# A nanobody against a Spiroplasma HMA domain, mutation by mutation

A proline sits in a surface loop of our target, an HMA domain-containing protein from an unclassified Spiroplasma. Its ring offers a small nonpolar patch, part of a site made of loops and helices rich in lysine and glutamine. The binder is a 120-residue nanobody.

Target sequence: MTLVKIHVPELICSSCSMAIEKRLKKIPNIEFQIGIVTRTVKITYDETLVTKEVIFQQIKKAGYDFDEIATEQL

Starting nanobody: EVQLVESGGGLVQAGGSLRLSCAASGFTGTIYIATWYRQAPGKEREWVAAINSGGRTIYADSVKGRFTISRDNSKNTVYLQMNSLKPEDTAVYYCNVLILDSSGSLGVYWGQGTQVTVSS

Backbone model:
Amino acid sequence: MTLVKIHVPELICSSCSMAIEKRLKKIPNIEFQIGIVTRTVKITYDETLVTKEVIFQQIKKAGYDFDEIATEQL
Amino acid sequence: EVQLVESGGGLVQAGGSLRLSCAASGFTGTIYIATWYRQAPGKEREWVAAINSGGRTIYADSVKGRFTISRDNSKNTVYLQMNSLKPEDTAVYYCNVLILDSSGSLGVYWGQGTQVTVSS
């Protein structure tokens, strides 16, 4: 499992978080936490199954730019 | 246009085996991730097993050592071999496939579900 943390400057409302959540929920064995106050998303994923690149593409497809803060293998 | 046809469910005694199939059609390219989910009466749908395009597999702890997910890319078909079945495996089993398009988006498709009933 790998944890990645991103900053999403445009994450300002519940509809923004719902759009991101809807796309991430597609991926099996994934956990995520969306912090609207901090405008951050923490994503725990199985790196043997899905790549970080594909996860990031889903967030871009939701319409949001972001910056990677950290990535750590758990 | 994308269609998933699940088959192989049924009634089986505890300790028995079943093989589920999920045949996918109506798309170009390959399945990025295929996943079997199940939903028992009164419970939320839960993840069971997944296989990616490279053949890497992961399993829920409750089925490790008993279930095997596999795929036949020439037939766009995903299988779940279920051995040593227990009454608690009774559920509707759903095939889920993620197809990665050229834009990098994941298309999500679900089968209709197939009933598995394990009697004691």

Nothing here was measured in a lab: structures and binding effects alike are computational predictions. Residues are numbered sequentially along each chain, without an antibody numbering scheme.

At the start, the nanobody's CDR1, CDR2 and framework residue W47 gather around the target's P28 and L49, while CDR3 lies against the target's K26, V54, Q58 and K61. Every mutation is in the nanobody, and each variant is built on, and compared with, the best design so far.

## N52W+R56L+S105K

Is N52W+R56L+S105K predicted to bind more strongly, more weakly or the same? Much more weakly.

In CDR2, N52 had hydrogen-bonded to the backbone of the target's T48 and L49, which R56 only grazed. In CDR3, S105 had rested against the target's K61. The variant has no reliable placement on the target. Tryptophan may be too bulky for asparagine's spot, and lysine may repel K61, but these effects cannot be separated.

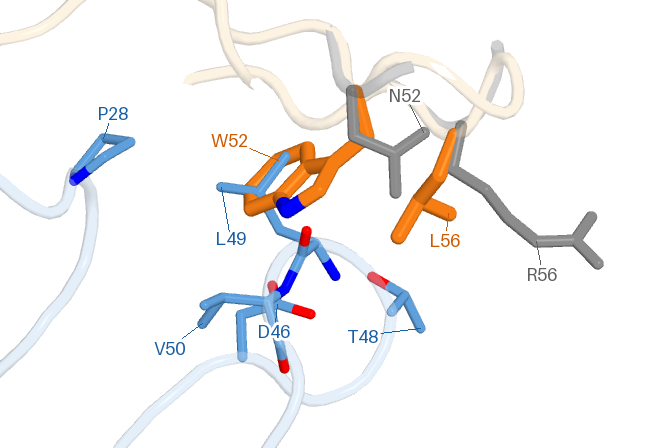
N52W and R56L, laid onto the earlier pose by the target's P28, T48 and L49, with old side chains gray, new ones orange and target residues blue. In every panel, a dashed line is a polar contact in that particular model; a bond that most other predictions lack is treated as absent in the text.

## N52S+G104A

True or false: N52S+G104A strengthens predicted binding. False; it gets weaker.

Serine is polar, but may be too short to reach the target backbone as N52 does. G104, in CDR3, had bonded through its own backbone to the target's Q58, and alanine could restrict that turn. With no trustworthy pose for the variant, either explanation remains possible.

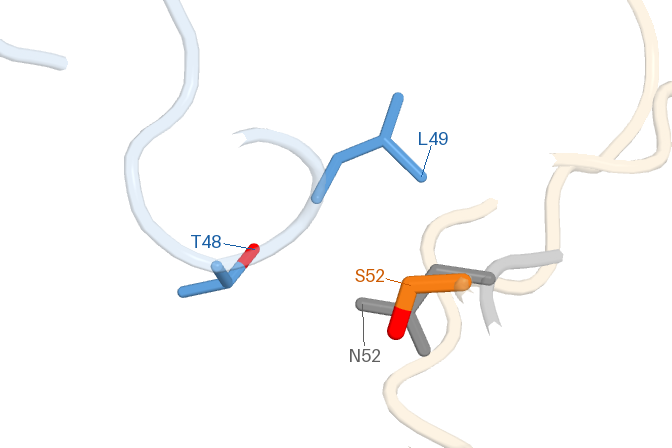
N52S beside the target's T48 and L49.

## Y32S+A50R

What is the net effect of Y32S+A50R? A large loss in predicted binding.

CDR1's Y32 had leaned on the target's V54, and CDR2's A50 on its P28 and L49. The variant removes an aromatic ring from one nonpolar contact and puts a long, charged chain into the other. Both could plausibly hurt, and no dependable binding mode emerges.

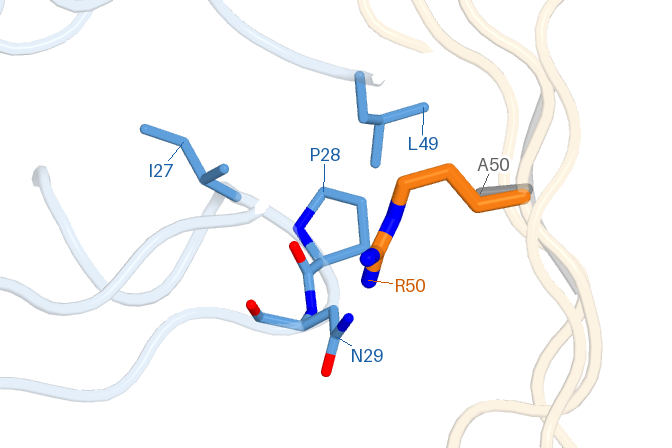
A50R, laid onto the earlier pose near the target's I27, P28, N29 and L49.

## S103G+G107D

Does the nanobody attach better after S103G+G107D? Yes, it is predicted to, and this becomes the best design so far.

Both mutations are in CDR3. S103 had only brushed the target's K61, whereas G103 makes a backbone hydrogen bond to it. Position 107 has no lasting target contact before or after, but the nanobody's L98 now meets the target's K26. The loop may have settled differently, though neither mutation can claim the credit alone.

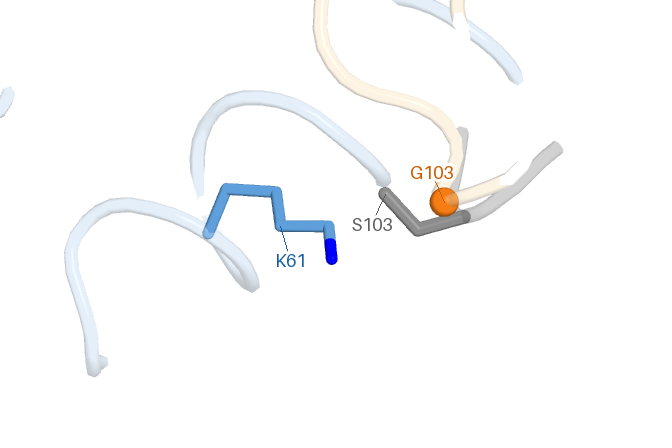
S103G beside the target's K61.

## G104N

Where does G104N belong: stronger binder, weaker binder or no change? Weaker, by prediction.

Glycine's backbone bond to the target's Q58 gives way to an uncertain pose. This mutation comes alone, so it points directly at position 104. Glycine permits backbone angles and close approaches that other residues find difficult, and CDR3 probably relies on that here.

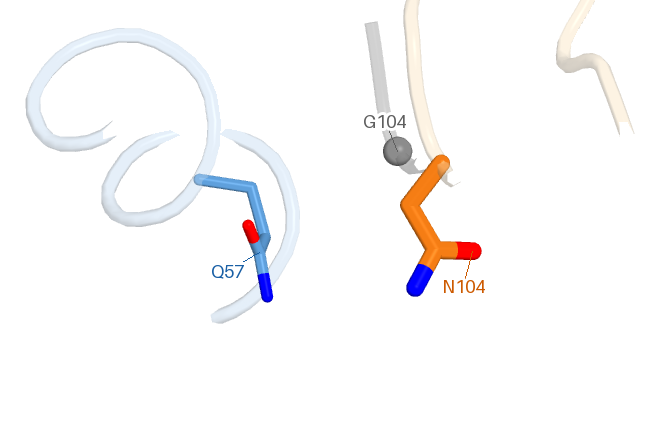
G104N beside the target's Q57.

## V108P

True or false: V108P improves modelled binding. True, by a wide margin, so the proline is carried forward.

This CDR3 position packs against the target's K26 both before and after. The gains appear elsewhere: the nanobody's T35 and W47 pick up packing with the target's P28, and I58 with its T48. Proline restricts the backbone, so it may hold CDR3 in a shape that seats the whole nanobody better.

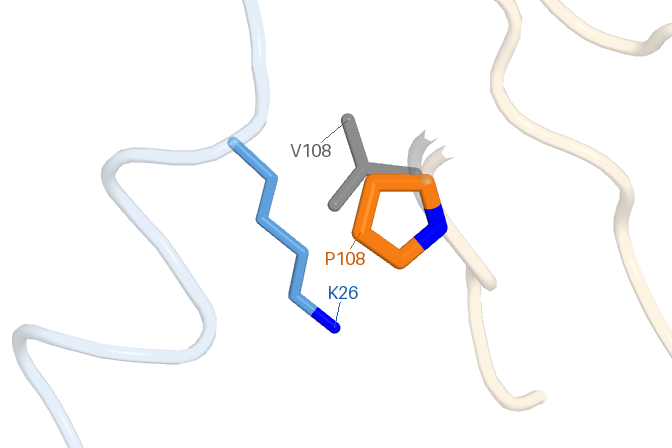
V108P beside the target's K26.

## G103S

What does restoring serine with G103S do to predicted binding? It has no net effect, and glycine stays.

In the proline-containing design, G103 merely skims the target's K61, and serine does the same. The backbone bond seen earlier is evidently not a fixture, and this position seems to accept either small residue.

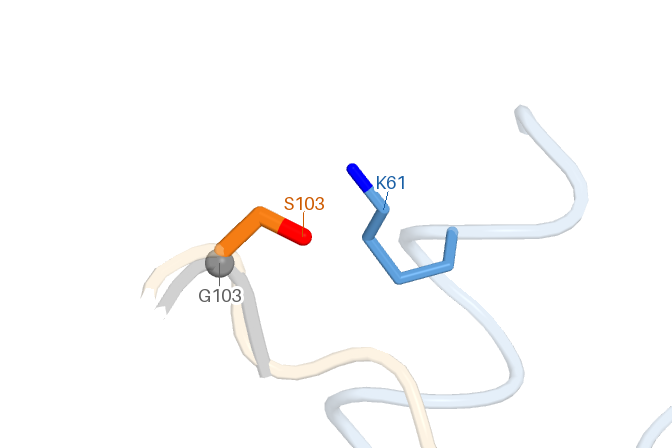
G103S beside the target's K61.

## I33Y

Would you expect a better grip after I33Y? No, the predicted grip is far poorer.

I33, in CDR1, had fitted against the target's P28 and L49. With tyrosine, the nanobody cannot be placed with confidence. A compact aliphatic side chain suits this nonpolar patch, and a long ring tipped with a hydroxyl probably overfills it.

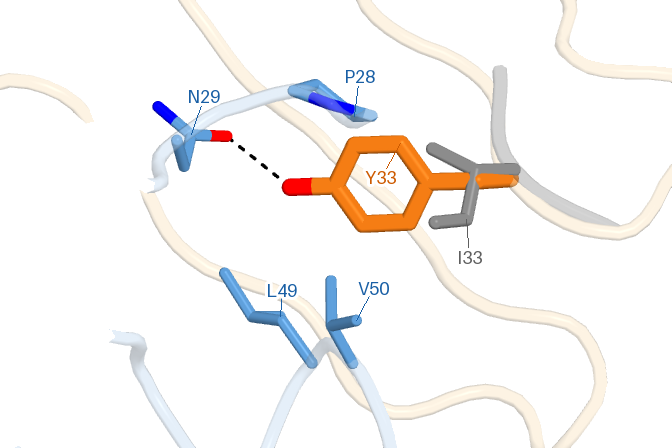
I33Y among the target's P28, N29, L49 and V50.

## I33V+L106W

Stronger, weaker or unchanged: how does I33V+L106W sort? It is a much weaker binder in the model.

Valine trims the side chain facing the target's P28 and L49. CDR3's L106 had nestled among the target's I27, V54 and Q58, with its backbone hydrogen-bonded to K26 and Q58. The variant finds no convincing pose. Tryptophan may crowd that hollow, or valine may leave a gap, or both.

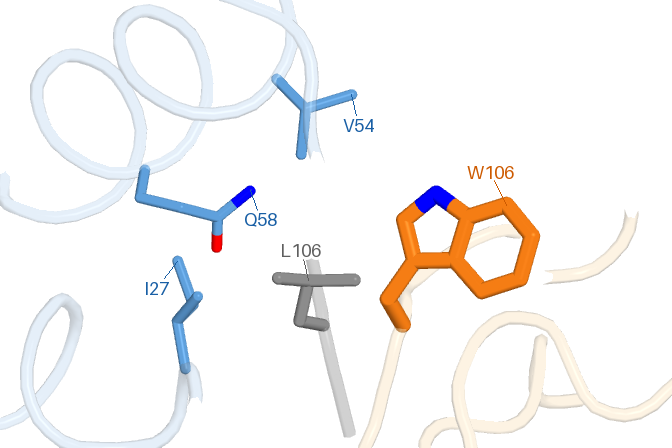
L106W, laid onto the earlier pose among the target's I27, V54 and Q58.

## A34M+R56S+G103S

True or false: A34M+R56S+G103S is predicted to strengthen binding. True, and all three mutations join the best design so far.

R56 had packed on the target's T48, and S56 instead hydrogen-bonds to its backbone. S103 now bonds to the target's K61, while position 34 in CDR1 makes no steady target contact as either residue. Elsewhere, the nanobody's Y32 gains a bond to the backbone of the target's T51, and I58 loses touch with T48. G103S alone was neutral, so the other mutations or the combination probably matter.

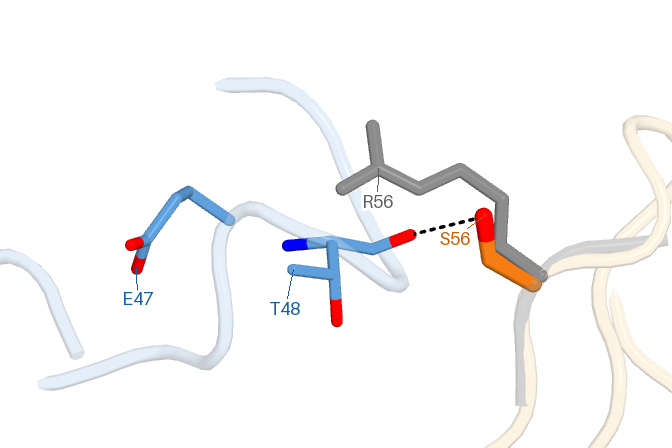
R56S beside the target's E47 and T48.

## S103D

What is the net result of S103D? No real change in predicted binding, so serine remains.

The hydrogen bond to the target's K61 becomes a salt bridge. That looks like an upgrade, but charged groups give up favorable contact with water when they pair, which may cancel the benefit.

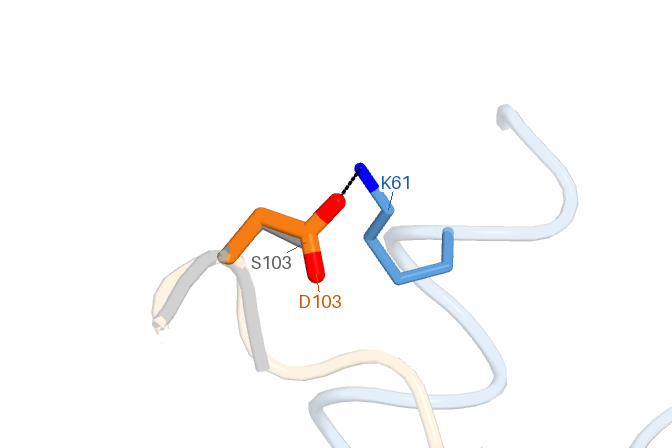
S103D beside the target's K61.

## L106I

Does L106I help the nanobody hold on? No, it is predicted to attach less well.

Isoleucine keeps the backbone bonds to the target's K26 and Q58 and still packs on I27 and Q58, adding K26 but losing V54. The nanobody's L98 also comes away from I27, and S105 loses a hydrogen bond to the target's R23. Isoleucine branches closer to the backbone than leucine, and that shape seems to disturb the surrounding fit.

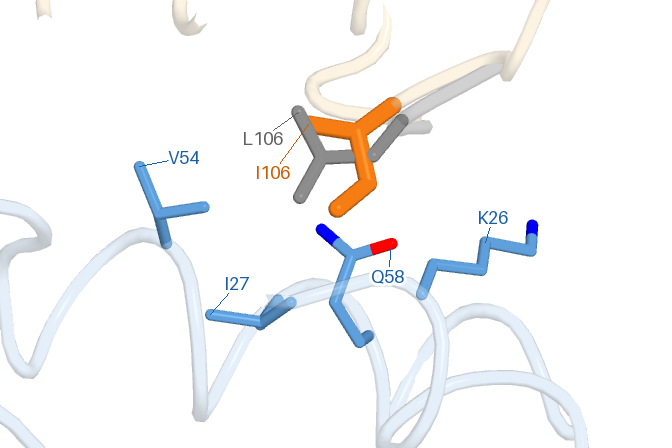
L106I among the target's K26, I27, V54 and Q58.

## S56H

Does S56H count as stronger, weaker or no change? No change in computed binding, and S56 is kept.

Serine's bond to the backbone of the target's T48 is exchanged for histidine packing against the same residue. The even trade suggests that this particular hydrogen bond is not essential.

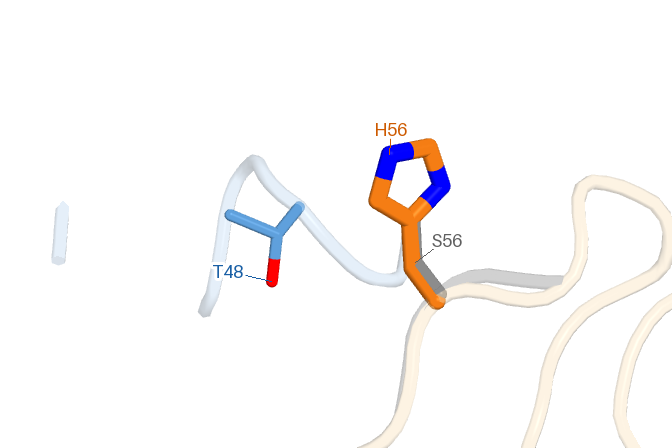
S56H beside the target's T48.

## N52R+L100I+L106M

True or false: N52R+L100I+L106M tightens predicted binding. False; it is far weaker.

CDR3's L100 had only glancing contact with the target's V54 and Q57. The other mutations replace N52, bonded to the target's T48 and L49 backbone, and L106, tucked between I27 and V54. Long, flexible arginine and methionine may fit these spots poorly, but the pose is too uncertain to assign blame.

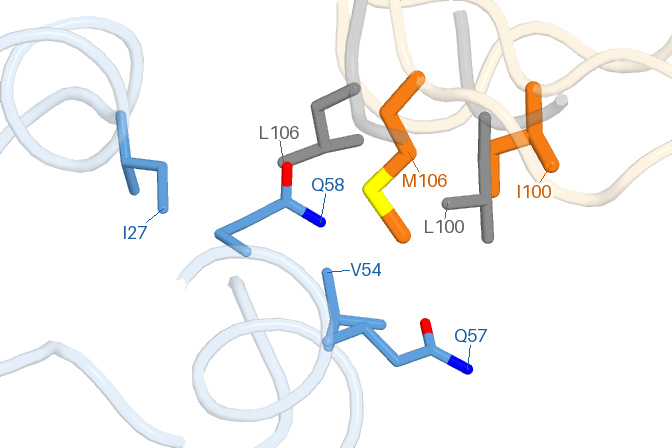
L106M and L100I, laid onto the earlier pose by the target's I27, V54, Q57 and Q58.

## N52M+S56N+G104Y

On balance, what comes of N52M+S56N+G104Y? A steep drop in predicted binding.

N52 and S56 had both bonded to the target's backbone at T48, and G104 to its Q58. No credible pose replaces those contacts. Methionine cannot reproduce asparagine's side-chain hydrogen bonds, and tyrosine adds bulk where even asparagine fared badly. The part played by S56N is unknown.

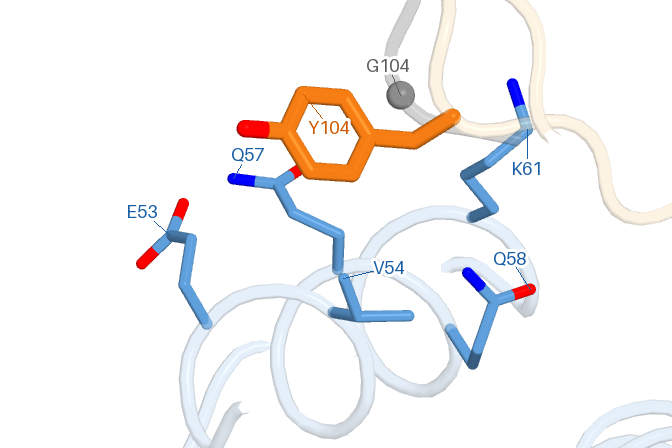
G104Y near the target's E53, V54, Q57, Q58 and K61.

## S56R+G104S+L106I

Does the nanobody attach more firmly after S56R+G104S+L106I? No, the model has it attaching far less well.

R56 packs on and hydrogen-bonds to the target's T48, where serine had bonded to the backbone. S104 trades glycine's Q58 bond for a bond to the target's E53 and packing on E53 and Q57. I106 touches the target's K26, I27, V54 and Q58, but its backbone no longer bonds to Q58.

The nanobody's S103 switches from K61 to a backbone bond with Q57, L98 leaves I27, and S105 releases R23. CDR3 appears to have slipped along the helix, and its new contacts apparently do not compensate.

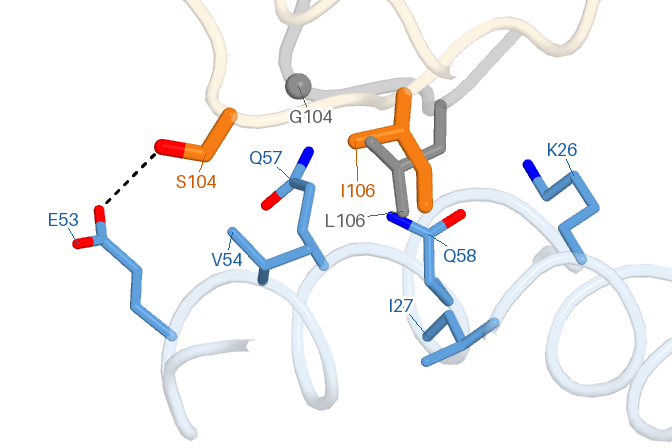
L106I and G104S by the target's K26, I27, E53, V54, Q57 and Q58.

## N52I+I58Y+L106N

Which bin takes N52I+I58Y+L106N: stronger, weaker or unchanged? Weaker in the prediction, and greatly so.

Isoleucine removes the amide with which N52 bonded to the target's backbone. Tyrosine enlarges CDR2's I58, which had lain against the target's N29 and L49. Asparagine puts a polar group where L106 met the nonpolar I27 and V54. Any of these could explain why no reliable pose is found.

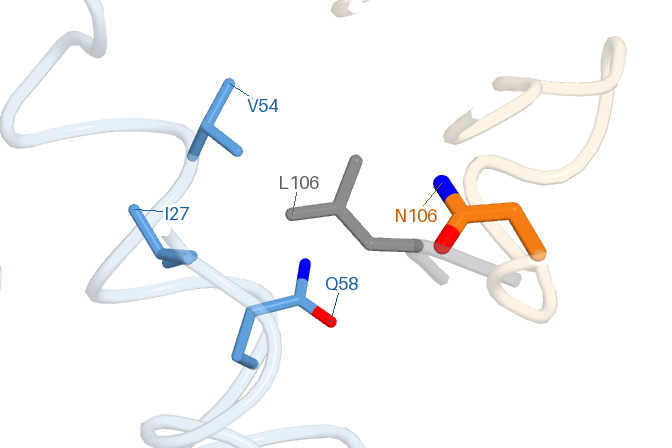
L106N, laid onto the earlier pose among the target's I27, V54 and Q58.

## The best design overall

The best design is the one reached with A34M+R56S+G103S. It differs from the start by A34M+R56S+G107D+V108P, since position 103 has returned to serine. Its predicted binding is far better than the starting nanobody's, and its interface is modelled with confidence.

Final nanobody: EVQLVESGGGLVQAGGSLRLSCAASGFTGTIYIMTWYRQAPGKEREWVAAINSGGSTIYADSVKGRFTISRDNSKNTVYLQMNSLKPEDTAVYYCNVLILDSSGSLDPYWGQGTQVTVSS

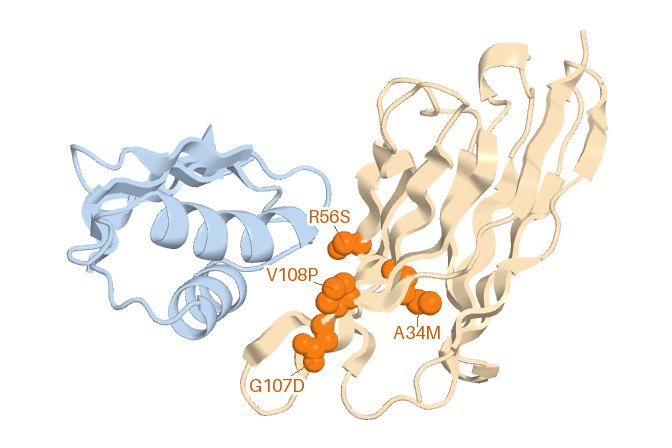
The whole final complex, with the target pale blue, the nanobody pale orange and side chains that differ from the start as orange spheres.

## What this target wants from a binder

Around the target's P28 and L49, the predictions favor a close, largely nonpolar fit from the nanobody's I33, T35, W47, A50 and I58, with Y32 covering the target's V50 and V54. They also favor asparagine at 52 to meet the T48 and L49 backbone. Every variant replacing it fared worse, although each carried other mutations too.

In CDR3, they favor glycine at 104 beside the target's Q58, leucine at 106 against I27 and V54, and proline at 108 on K26, the clearest single gain. There is more freedom at 103, where glycine, serine and aspartate are tolerated, and at 56, where histidine matches serine.

The changes to avoid, by these predictions, are a bulky ring at 33, a side chain at 104, and altered branching or other departures from leucine at 106.